Biochemist: The target is an ArsR family transcriptional regulator from Nitrososphaerota, with this sequence: MLLQANAVFERMQENILSDEITRLFKEKDFIELNECWLLINHRETMKRILRCYGDQVKREILTTVSETPMTISKIIEKTGFPTSTIYREVDELVADGLLFRSGYSKSAKKTAVKLMALIQNMKVEIDGNHISVLVKTNNAYNDVFGI

The starting design is a 72-residue minibinder: MSRRRGGGYIQFTDEEYELALARLFRRFEEYRAEVLAKSDDPELAAFQIDAAAELALLLAQLLEASRPERQQ

This is the structural model for those sequences.
Amino acid sequence: MLLQANAVFERMQENILSDEITRLFKEKDFIELNECWLLINHRETMKRILRCYGDQVKREILTTVSETPMTISKIIEKTGFPTSTIYREVDELVADGLLFRSGYSKSAKKTAVKLMALIQNMKVEIDGNHISVLVKTNNAYNDVFGI
Amino acid sequence: MSRRRGGGYIQFTDEEYELALARLFRRFEEYRAEVLAKSDDPELAAFQIDAAAELALLLAQLLEASRPERQQ
Repeated sequence: MLLQANAVFERMQENILSDEITRLFKEKDFIELNECWLLINHRETMKRILRCYGDQVKREILTTVSETPMTISKIIEKTGFPTSTIYREVDELVADGLLFRSGYSKSAKKTAVKLMALIQNMKVEIDGNHISVLVKTNNAYNDVFGI
Repeated sequence: MSRRRGGGYIQFTDEEYELALARLFRRFEEYRAEVLAKSDDPELAAFQIDAAAELALLLAQLLEASRPERQQ
């Protein structure tokens, strides 16, 4: 998991601003990331996603923030779970890469981070001994980067 | 194979994965530049850029996890 993330980061450093990548970027048939279902082939990533969505508390948190970013205070209000439960579960979901920071809210005396689910929709197929996990990301990518 | 259909399953070619990654990181760099150009608050700008970097890396990791297994 972490080794694969490092490999992606190294690829990022090597290829950013390449003339060849820039030319390919201008091609007409580019597919927007949030418009397609991705088959998760990496087994550890697949297991992590299934474990989180199989847990009812984690799933309710992820569903609550699948379309609208929310602070932890708002997540507690919407889900009705105890405060300590939400803090623990959110920490685990962030560590697992399924929640990310997507803005902040200012109130009279503090700034609070808003959280959003990386995955908007998920399909699981079990066919004999094979499990397939398909995911569609949220559209926060377009909202944050605004191009 | 089925390509660019909404709601459908898409298996990207290696070139399409590289292009998606490149577009993702280019969009991040454009955002970073905009935040730095417009911000009067360095701590807030750093927070915004760090959060956007996190999102870009999470999406890149998800893309990488969706690649077909490689043969050596």

Where do they meet?

Structural biologist: Every structure and binding outcome here comes from computation, with nothing measured in an assay. The binder's first helix lies against target Phe25, Tyr141 and Phe145, with salt bridges to target Glu32. Its second helix presents leucines to a hydrophobic surface around target Phe100 and Leu118, then ends in backbone hydrogen bonds to target Asn41 and His42.

Biochemist: Each mutant is made from the best design so far, the incumbent, and compared with it. What does L59V do?

Structural biologist: Predicted affinity falls. Binder Leu59, in the second helix, rests against target Leu118, Thr137 and Tyr141. Valine only grazes target Leu33 and Leu118, so it is probably too short to fill this space.

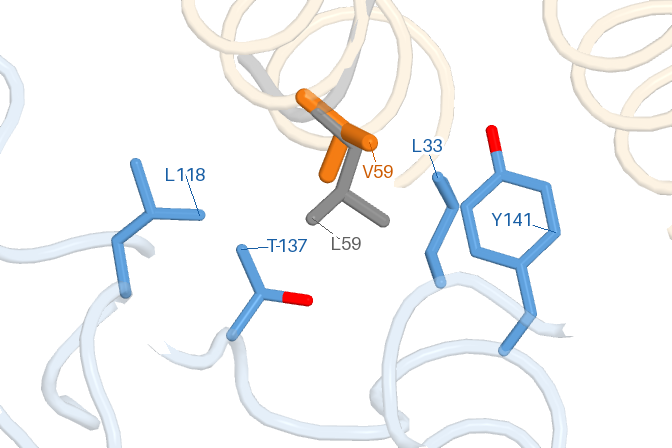
L59V near target Leu33, Leu118, Thr137 and Tyr141, with the old side chain gray, the new one orange and target residues blue. Only one of the repeated predictions is pictured each time, with dashes for its possible hydrogen bonds; a bond that most other predictions lack is treated as absent in the text.

Biochemist: And G7R/L59F/A65S?

Structural biologist: That mutant is expected to be a much weaker binder. Binder Phe59 keeps leucine's partners and adds target Leu33, Ser65 adds a hydrogen bond to target Thr45, and binder position 7 stays unengaged. Elsewhere, binder Arg27 loses its salt bridge to target Glu32. These contacts don't readily explain so large a drop.

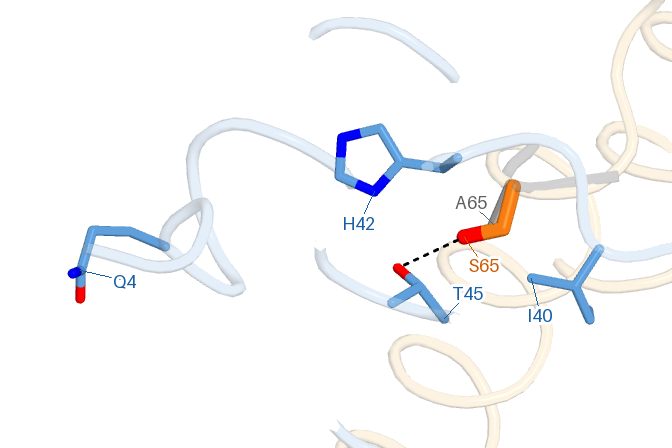
A65S beside target Ile40, His42 and Thr45.

Biochemist: What about E69Q?

Structural biologist: Predicted affinity is essentially unchanged. In the binder's tail, Glu69 only brushes target Asn41, whereas glutamine settles against it and hydrogen bonds to its backbone. Binder Phe47, meanwhile, loses target Arg101. The starting design remains the incumbent.

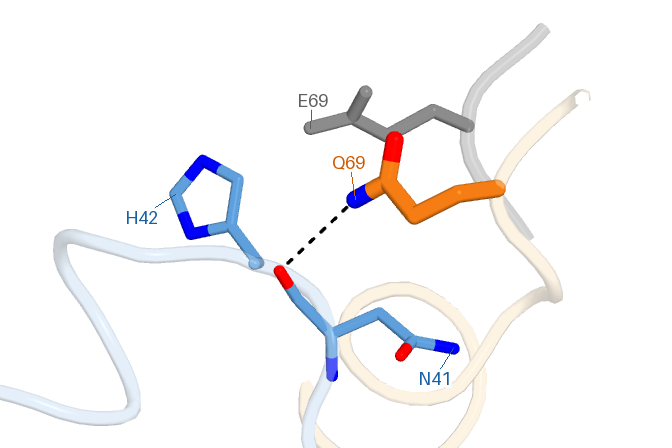
E69Q beside target Asn41 and His42.

Biochemist: How does R4S/E54K/L55A fare?

Structural biologist: It is predicted to weaken binding greatly, and the binder can't be placed reliably. Binder Arg4 has no steady partner, but Glu54 pairs with target Arg101 and Leu55 covers target Phe100. Lysine would bring like charges together and alanine would remove hydrophobic bulk; either could contribute.

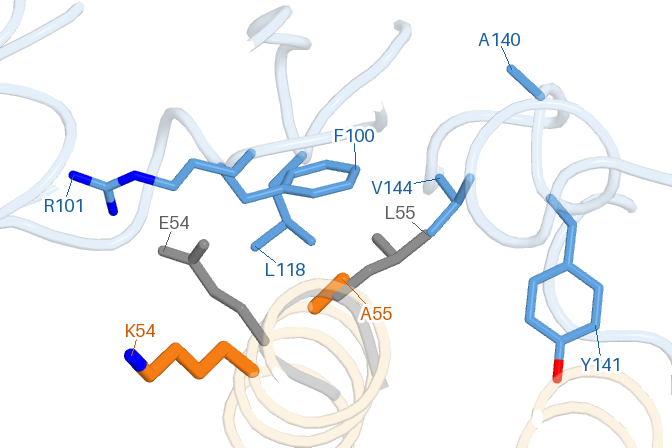
E54K and L55A near target Phe100 and Arg101.

Biochemist: And Y9L/E54L/L55A?

Structural biologist: Predicted affinity falls sharply, again without a dependable placement. Leucine at binder position 54 brings no repulsion, but cannot form the salt bridge. The binder also gives up the Tyr9 ring that lies on target Leu39 and Leu134. L55A is shared with the previous mutant, making it a suspect, though neither isolates it.

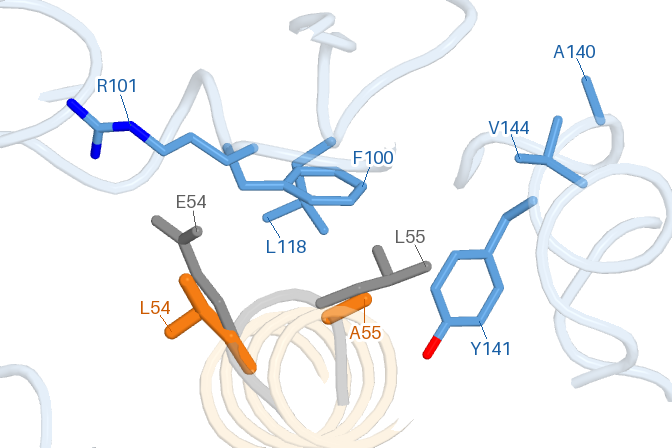
E54L and L55A near target Phe100 and Arg101.

Biochemist: What happens with L24I/E29R/F47L?

Structural biologist: Predicted affinity rises, and this becomes the incumbent. Binder residue 24 moves from target Tyr141 and Phe145 to Leu33, while binder residue 47 trades target Arg101 and Val113 for Tyr104. Binder Arg29 lacks glutamate's faint contact with target Ile16, and binder Asp41 gains a salt bridge to target Lys106. The helices may seat better, but no single edit can take credit.

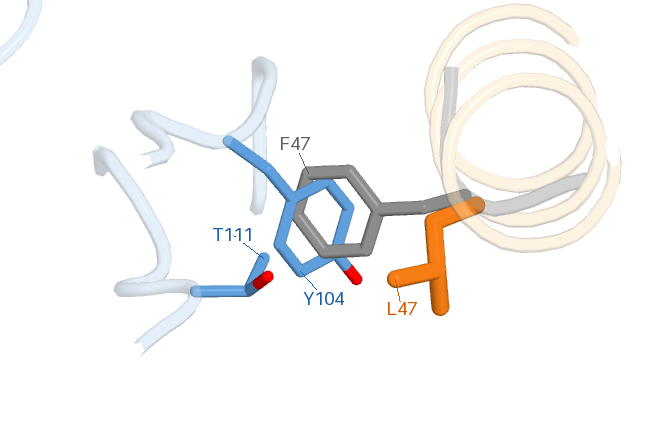
F47L near target Tyr104 and Thr111, with the old binder laid onto the new pose.

Biochemist: What does K38T do on that background?

Structural biologist: It is computed to be neutral and isn't kept. Neither lysine nor threonine at this first-helix position holds on to the target, though elsewhere binder Phe12 picks up target Leu38.

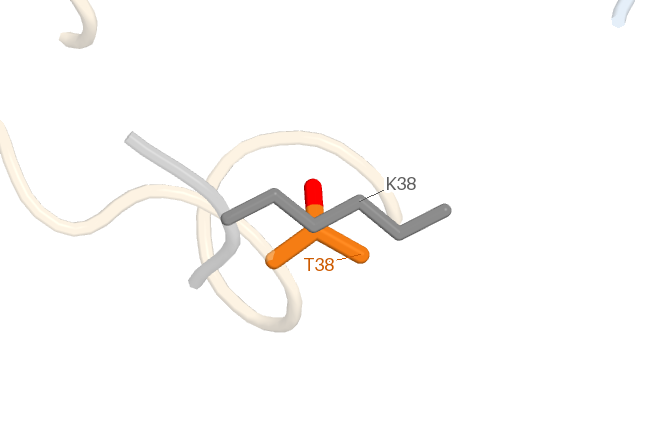
K38T, with no target residue close enough to draw.

Biochemist: And E18D/Q48W/A51L?

Structural biologist: That is computed to be highly unfavorable. Binder position 18 stays unengaged. In the second helix, Trp48 meets target Gly103 where glutamine skims Tyr104, and binder Leu51 reaches target Tyr104 as well as Arg101. The binder shifts, perhaps to accommodate the bulk, losing its hydrogen bond to target Asn142 and salt bridge to target Lys106.

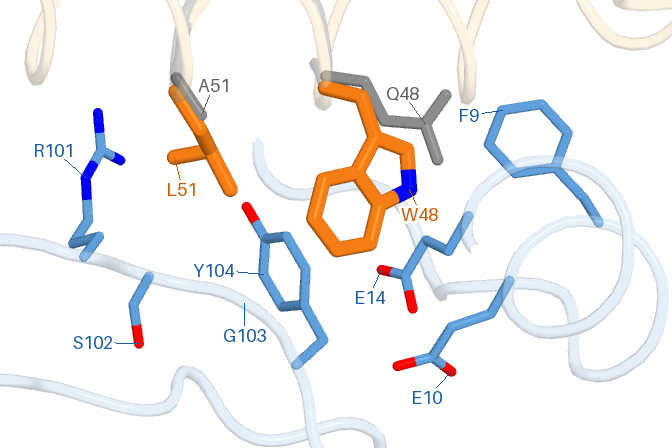
Q48W and A51L near target Arg101, Gly103 and Tyr104, with the old binder laid onto the new pose.

Biochemist: How about L21M/A52E/L58A?

Structural biologist: It is far inferior by the score, and its placement is uncertain. In the incumbent, Leu21 has no steady partner, Ala52 touches target Phe145, and Leu58 nestles against target Gly97, Phe100 and Leu118. Putting a charge beside an aromatic ring and trimming a well-packed leucine are both plausible costs.

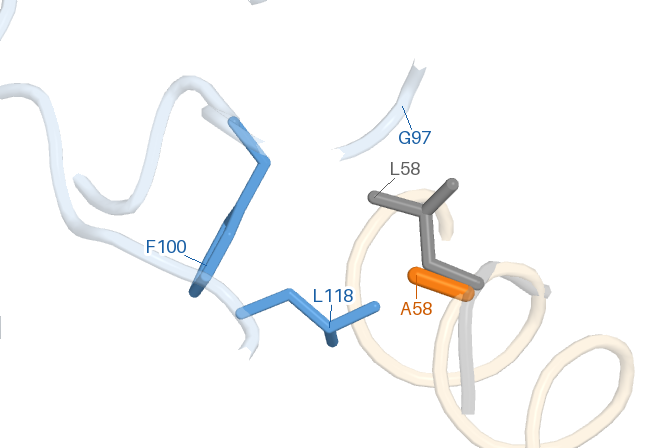
L58A near target Gly97, Phe100 and Leu118, with the mutant laid onto the earlier design's pose.

Biochemist: What about I24L/F25E/L58Y?

Structural biologist: Predicted affinity falls steeply. Binder Tyr58 keeps leucine's partners and hydrogen bonds to the backbone of target Val94, but the binder shifts. Its residue 24 loses target Leu33, and its previously unengaged position 25 now sets a glutamate against hydrophobic target Met12. Crowding or a poorly solvated charge may outweigh the added bond.

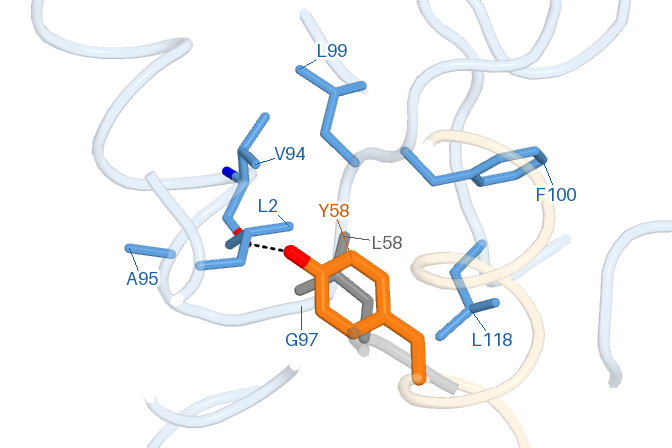
L58Y among target Val94, Gly97, Phe100 and Leu118.

Biochemist: And F12I/R27F/Y31E?

Structural biologist: This is expected to be a weaker binder, and it docks differently. Binder residue 12 loses target Leu33. Binder residue 27 leaves target Glu32, Tyr141 and Asn142 for Arg43, Asn129 and Ile131. Binder Glu31 pairs with target Arg43, whereas tyrosine covers target Val144 and Phe145. The new contacts apparently don't repay the losses.

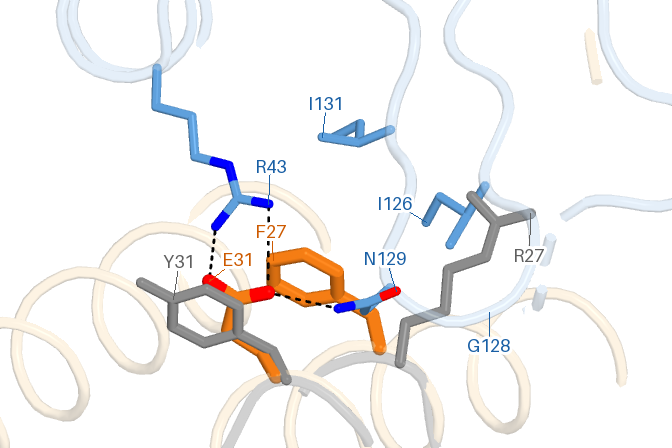
R27F and Y31E near target Arg43, Asn129 and Ile131, with the old binder laid onto the new pose.

Biochemist: What comes of L21A/R27K/E69D?

Structural biologist: Predicted affinity holds level, so the incumbent stays. Binder Lys27 gives up arginine's polar links to target Glu32 and Asn142, but lies along target Tyr141, Phe145 and Ile147, which may compensate. Binder positions 21 and 69 make little or no contact either way.

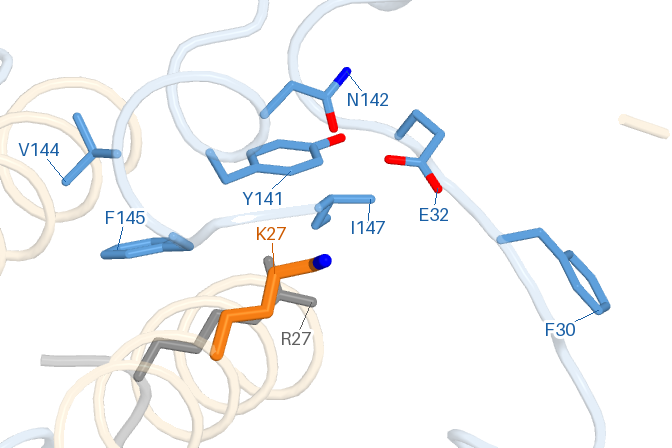
R27K near target Glu32, Tyr141, Asn142, Phe145 and Ile147.

Biochemist: And E18L/L57N/S66H?

Structural biologist: It is about equal by the score and isn't adopted. Binder His66 retains serine's backbone bond to target Asn41 and adds contacts with target Leu38 and Leu39, but binder Arg67 loses its own bond to that asparagine. Binder Leu18 and Asn57 gain only glancing contacts. Gains and losses may cancel.

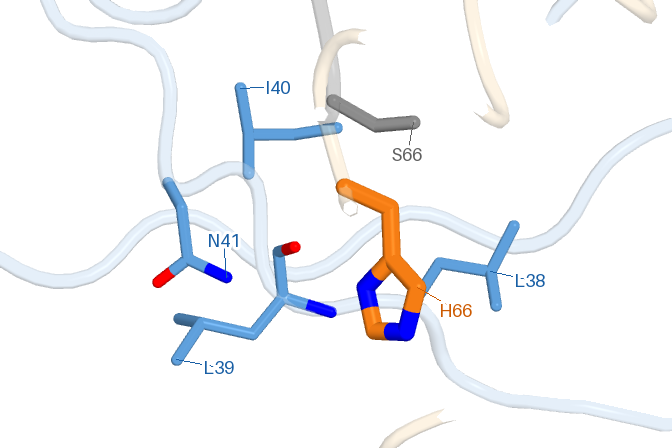
S66H beside target Leu38, Leu39, Ile40 and Asn41.

Biochemist: What does Y31F do?

Structural biologist: It is predicted to leave binding much as it is, so tyrosine stays. The binder's ring still meets target Phe145, though no longer Val144, suggesting that the hydroxyl contributes little.

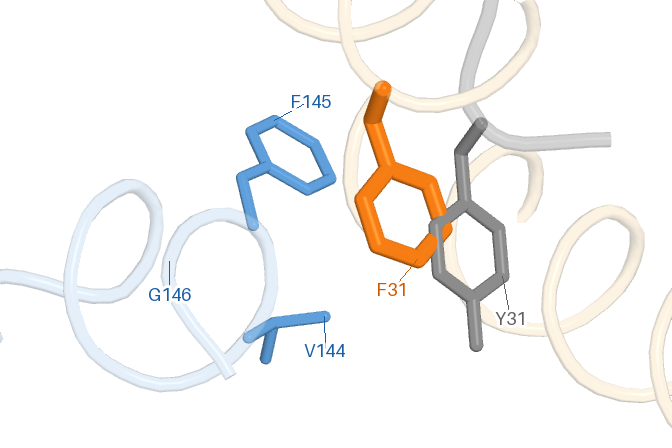
Y31F beside target Val144 and Phe145.

Biochemist: And E64D?

Structural biologist: That edit is predicted to strengthen binding, giving a new incumbent. Binder Glu64, late in the second helix, has no lasting partner. Aspartate tucks against target Leu2 and Leu3 and hydrogen bonds to the latter's backbone. The charge is the same, so the shorter side chain probably positions its carboxylate better for the target's amino-terminal segment.

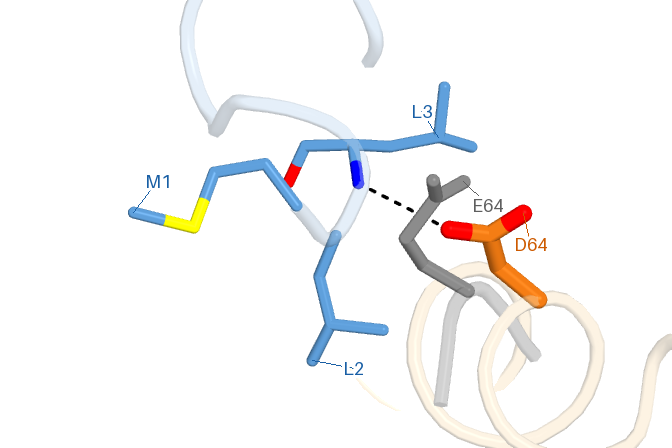
E64D beside target Met1, Leu2 and Leu3.

Biochemist: What about A65V, next door?

Structural biologist: It is computed to be unfavorable. Valine preserves alanine's backbone bonds to target Asn41 and His42, and presses on His42 as well as Thr45. However, binder Asp50 loses a salt bridge to target Arg101, and binder Leu59 loses target Leu118. A branched side chain may be too bulky where the backbones approach so closely.

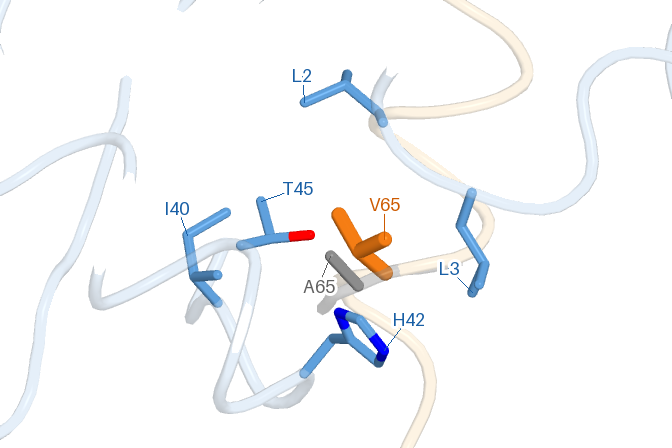
A65V near target Ile40, His42 and Thr45.

Biochemist: How does L47E/L55Y/D64E fare?

Structural biologist: Predicted affinity falls. Binder Glu47 stays on target Tyr104 and pairs with Arg101, while binder Tyr55 keeps target Phe100 and adds a hydrogen bond to the backbone of Asn138. But restoring binder Glu64 forfeits target Leu2 and Leu3. That reverses an edit favorable on its own, so it likely explains some of the decline.

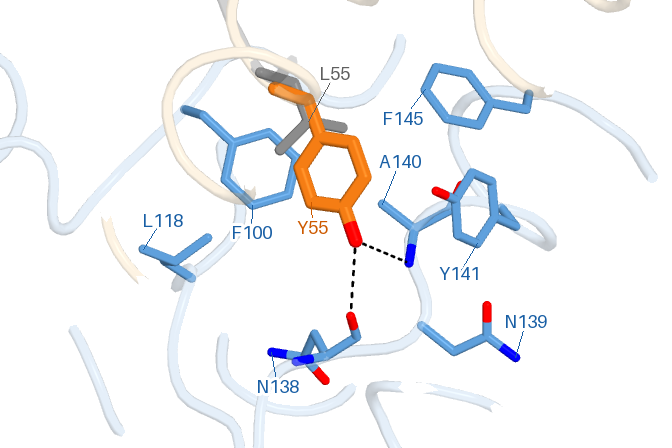
L55Y among target Phe100, Asn138, Ala140 and Phe145.

Biochemist: And G7Q/L55Y/A56Y?

Structural biologist: This mutant is expected to be a stronger binder and becomes the incumbent. Binder Tyr55 keeps leucine's contacts with target Phe100, Ala140 and Tyr141, loses Phe145, and hydrogen bonds to the backbones of target Asn138 and Ala140. Binder Tyr56 lies against target Tyr141, replacing alanine's backbone bond, while binder Gln7 loses glycine's faint contacts. Tyrosines plausibly suit this mix of rings and accessible backbone, though no edit is isolated.

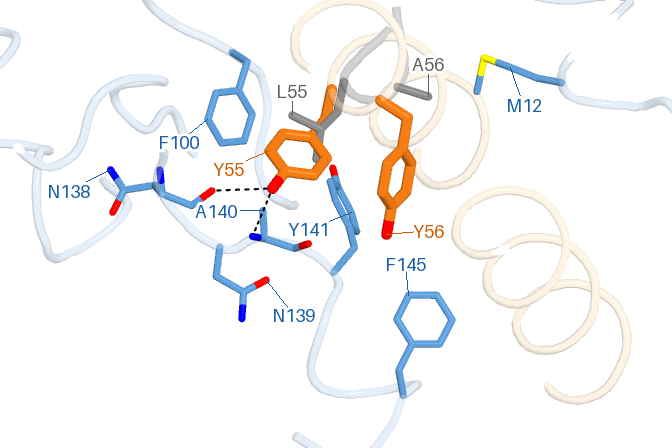
L55Y and A56Y near target Phe100, Asn138, Ala140 and Tyr141.

Biochemist: Which design is best overall?

Structural biologist: That one, carrying G7Q/L24I/E29R/F47L/L55Y/A56Y/E64D. Its predicted affinity is far above the starting design's, and its interface is modelled with confidence. Its sequence is: MSRRRGQGYIQFTDEEYELALARIFRRFREYRAEVLAKSDDPELAALQIDAAAEYYLLLAQLLDASRPERQQ

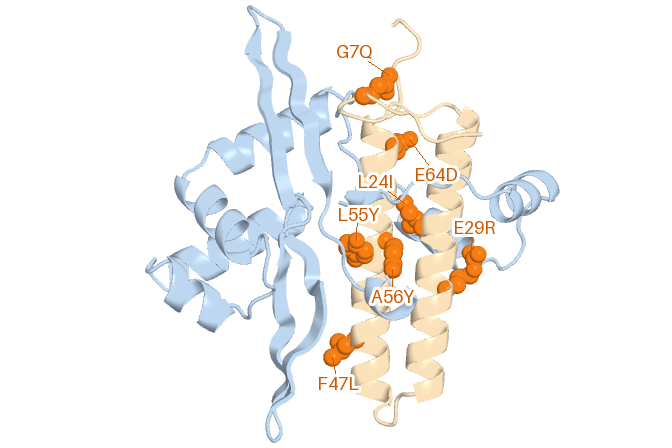
The final complex, with the target pale blue, the binder pale orange and side chains that differ from the start as orange spheres.

Biochemist: So what does this target want from a binder?

Structural biologist: The predictions favor a hydrophobic second helix, with binder Leu58 against target Gly97 and Leu118, Leu59 against target Thr137, and Leu62 against target Ile40 and Val135. They favor tyrosines at binder positions 55 and 56 beside target Tyr141, and binder Ile24, Arg29 and Leu47, though each set is judged only in combination. Either tyrosine or phenylalanine serves at binder position 31.

Among polar contacts, the clearest preference is for binder Asp64 at the backbone of target Leu3. The best model also pairs binder Asp50 and Glu54 with target Arg101, and binder Arg23 and Arg27 with target Glu32, although lysine appears tolerated at 27.

The predictions argue against valine at binder positions 59 and 65, with alanine preferred at the latter. Less certainly, because those edits come in groups, they discourage alanine at 55 or 58, extra bulk at 48, 51, 58 or 59, and glutamate facing hydrophobic target surfaces. An added hydrogen bond alone is no assurance of higher predicted affinity.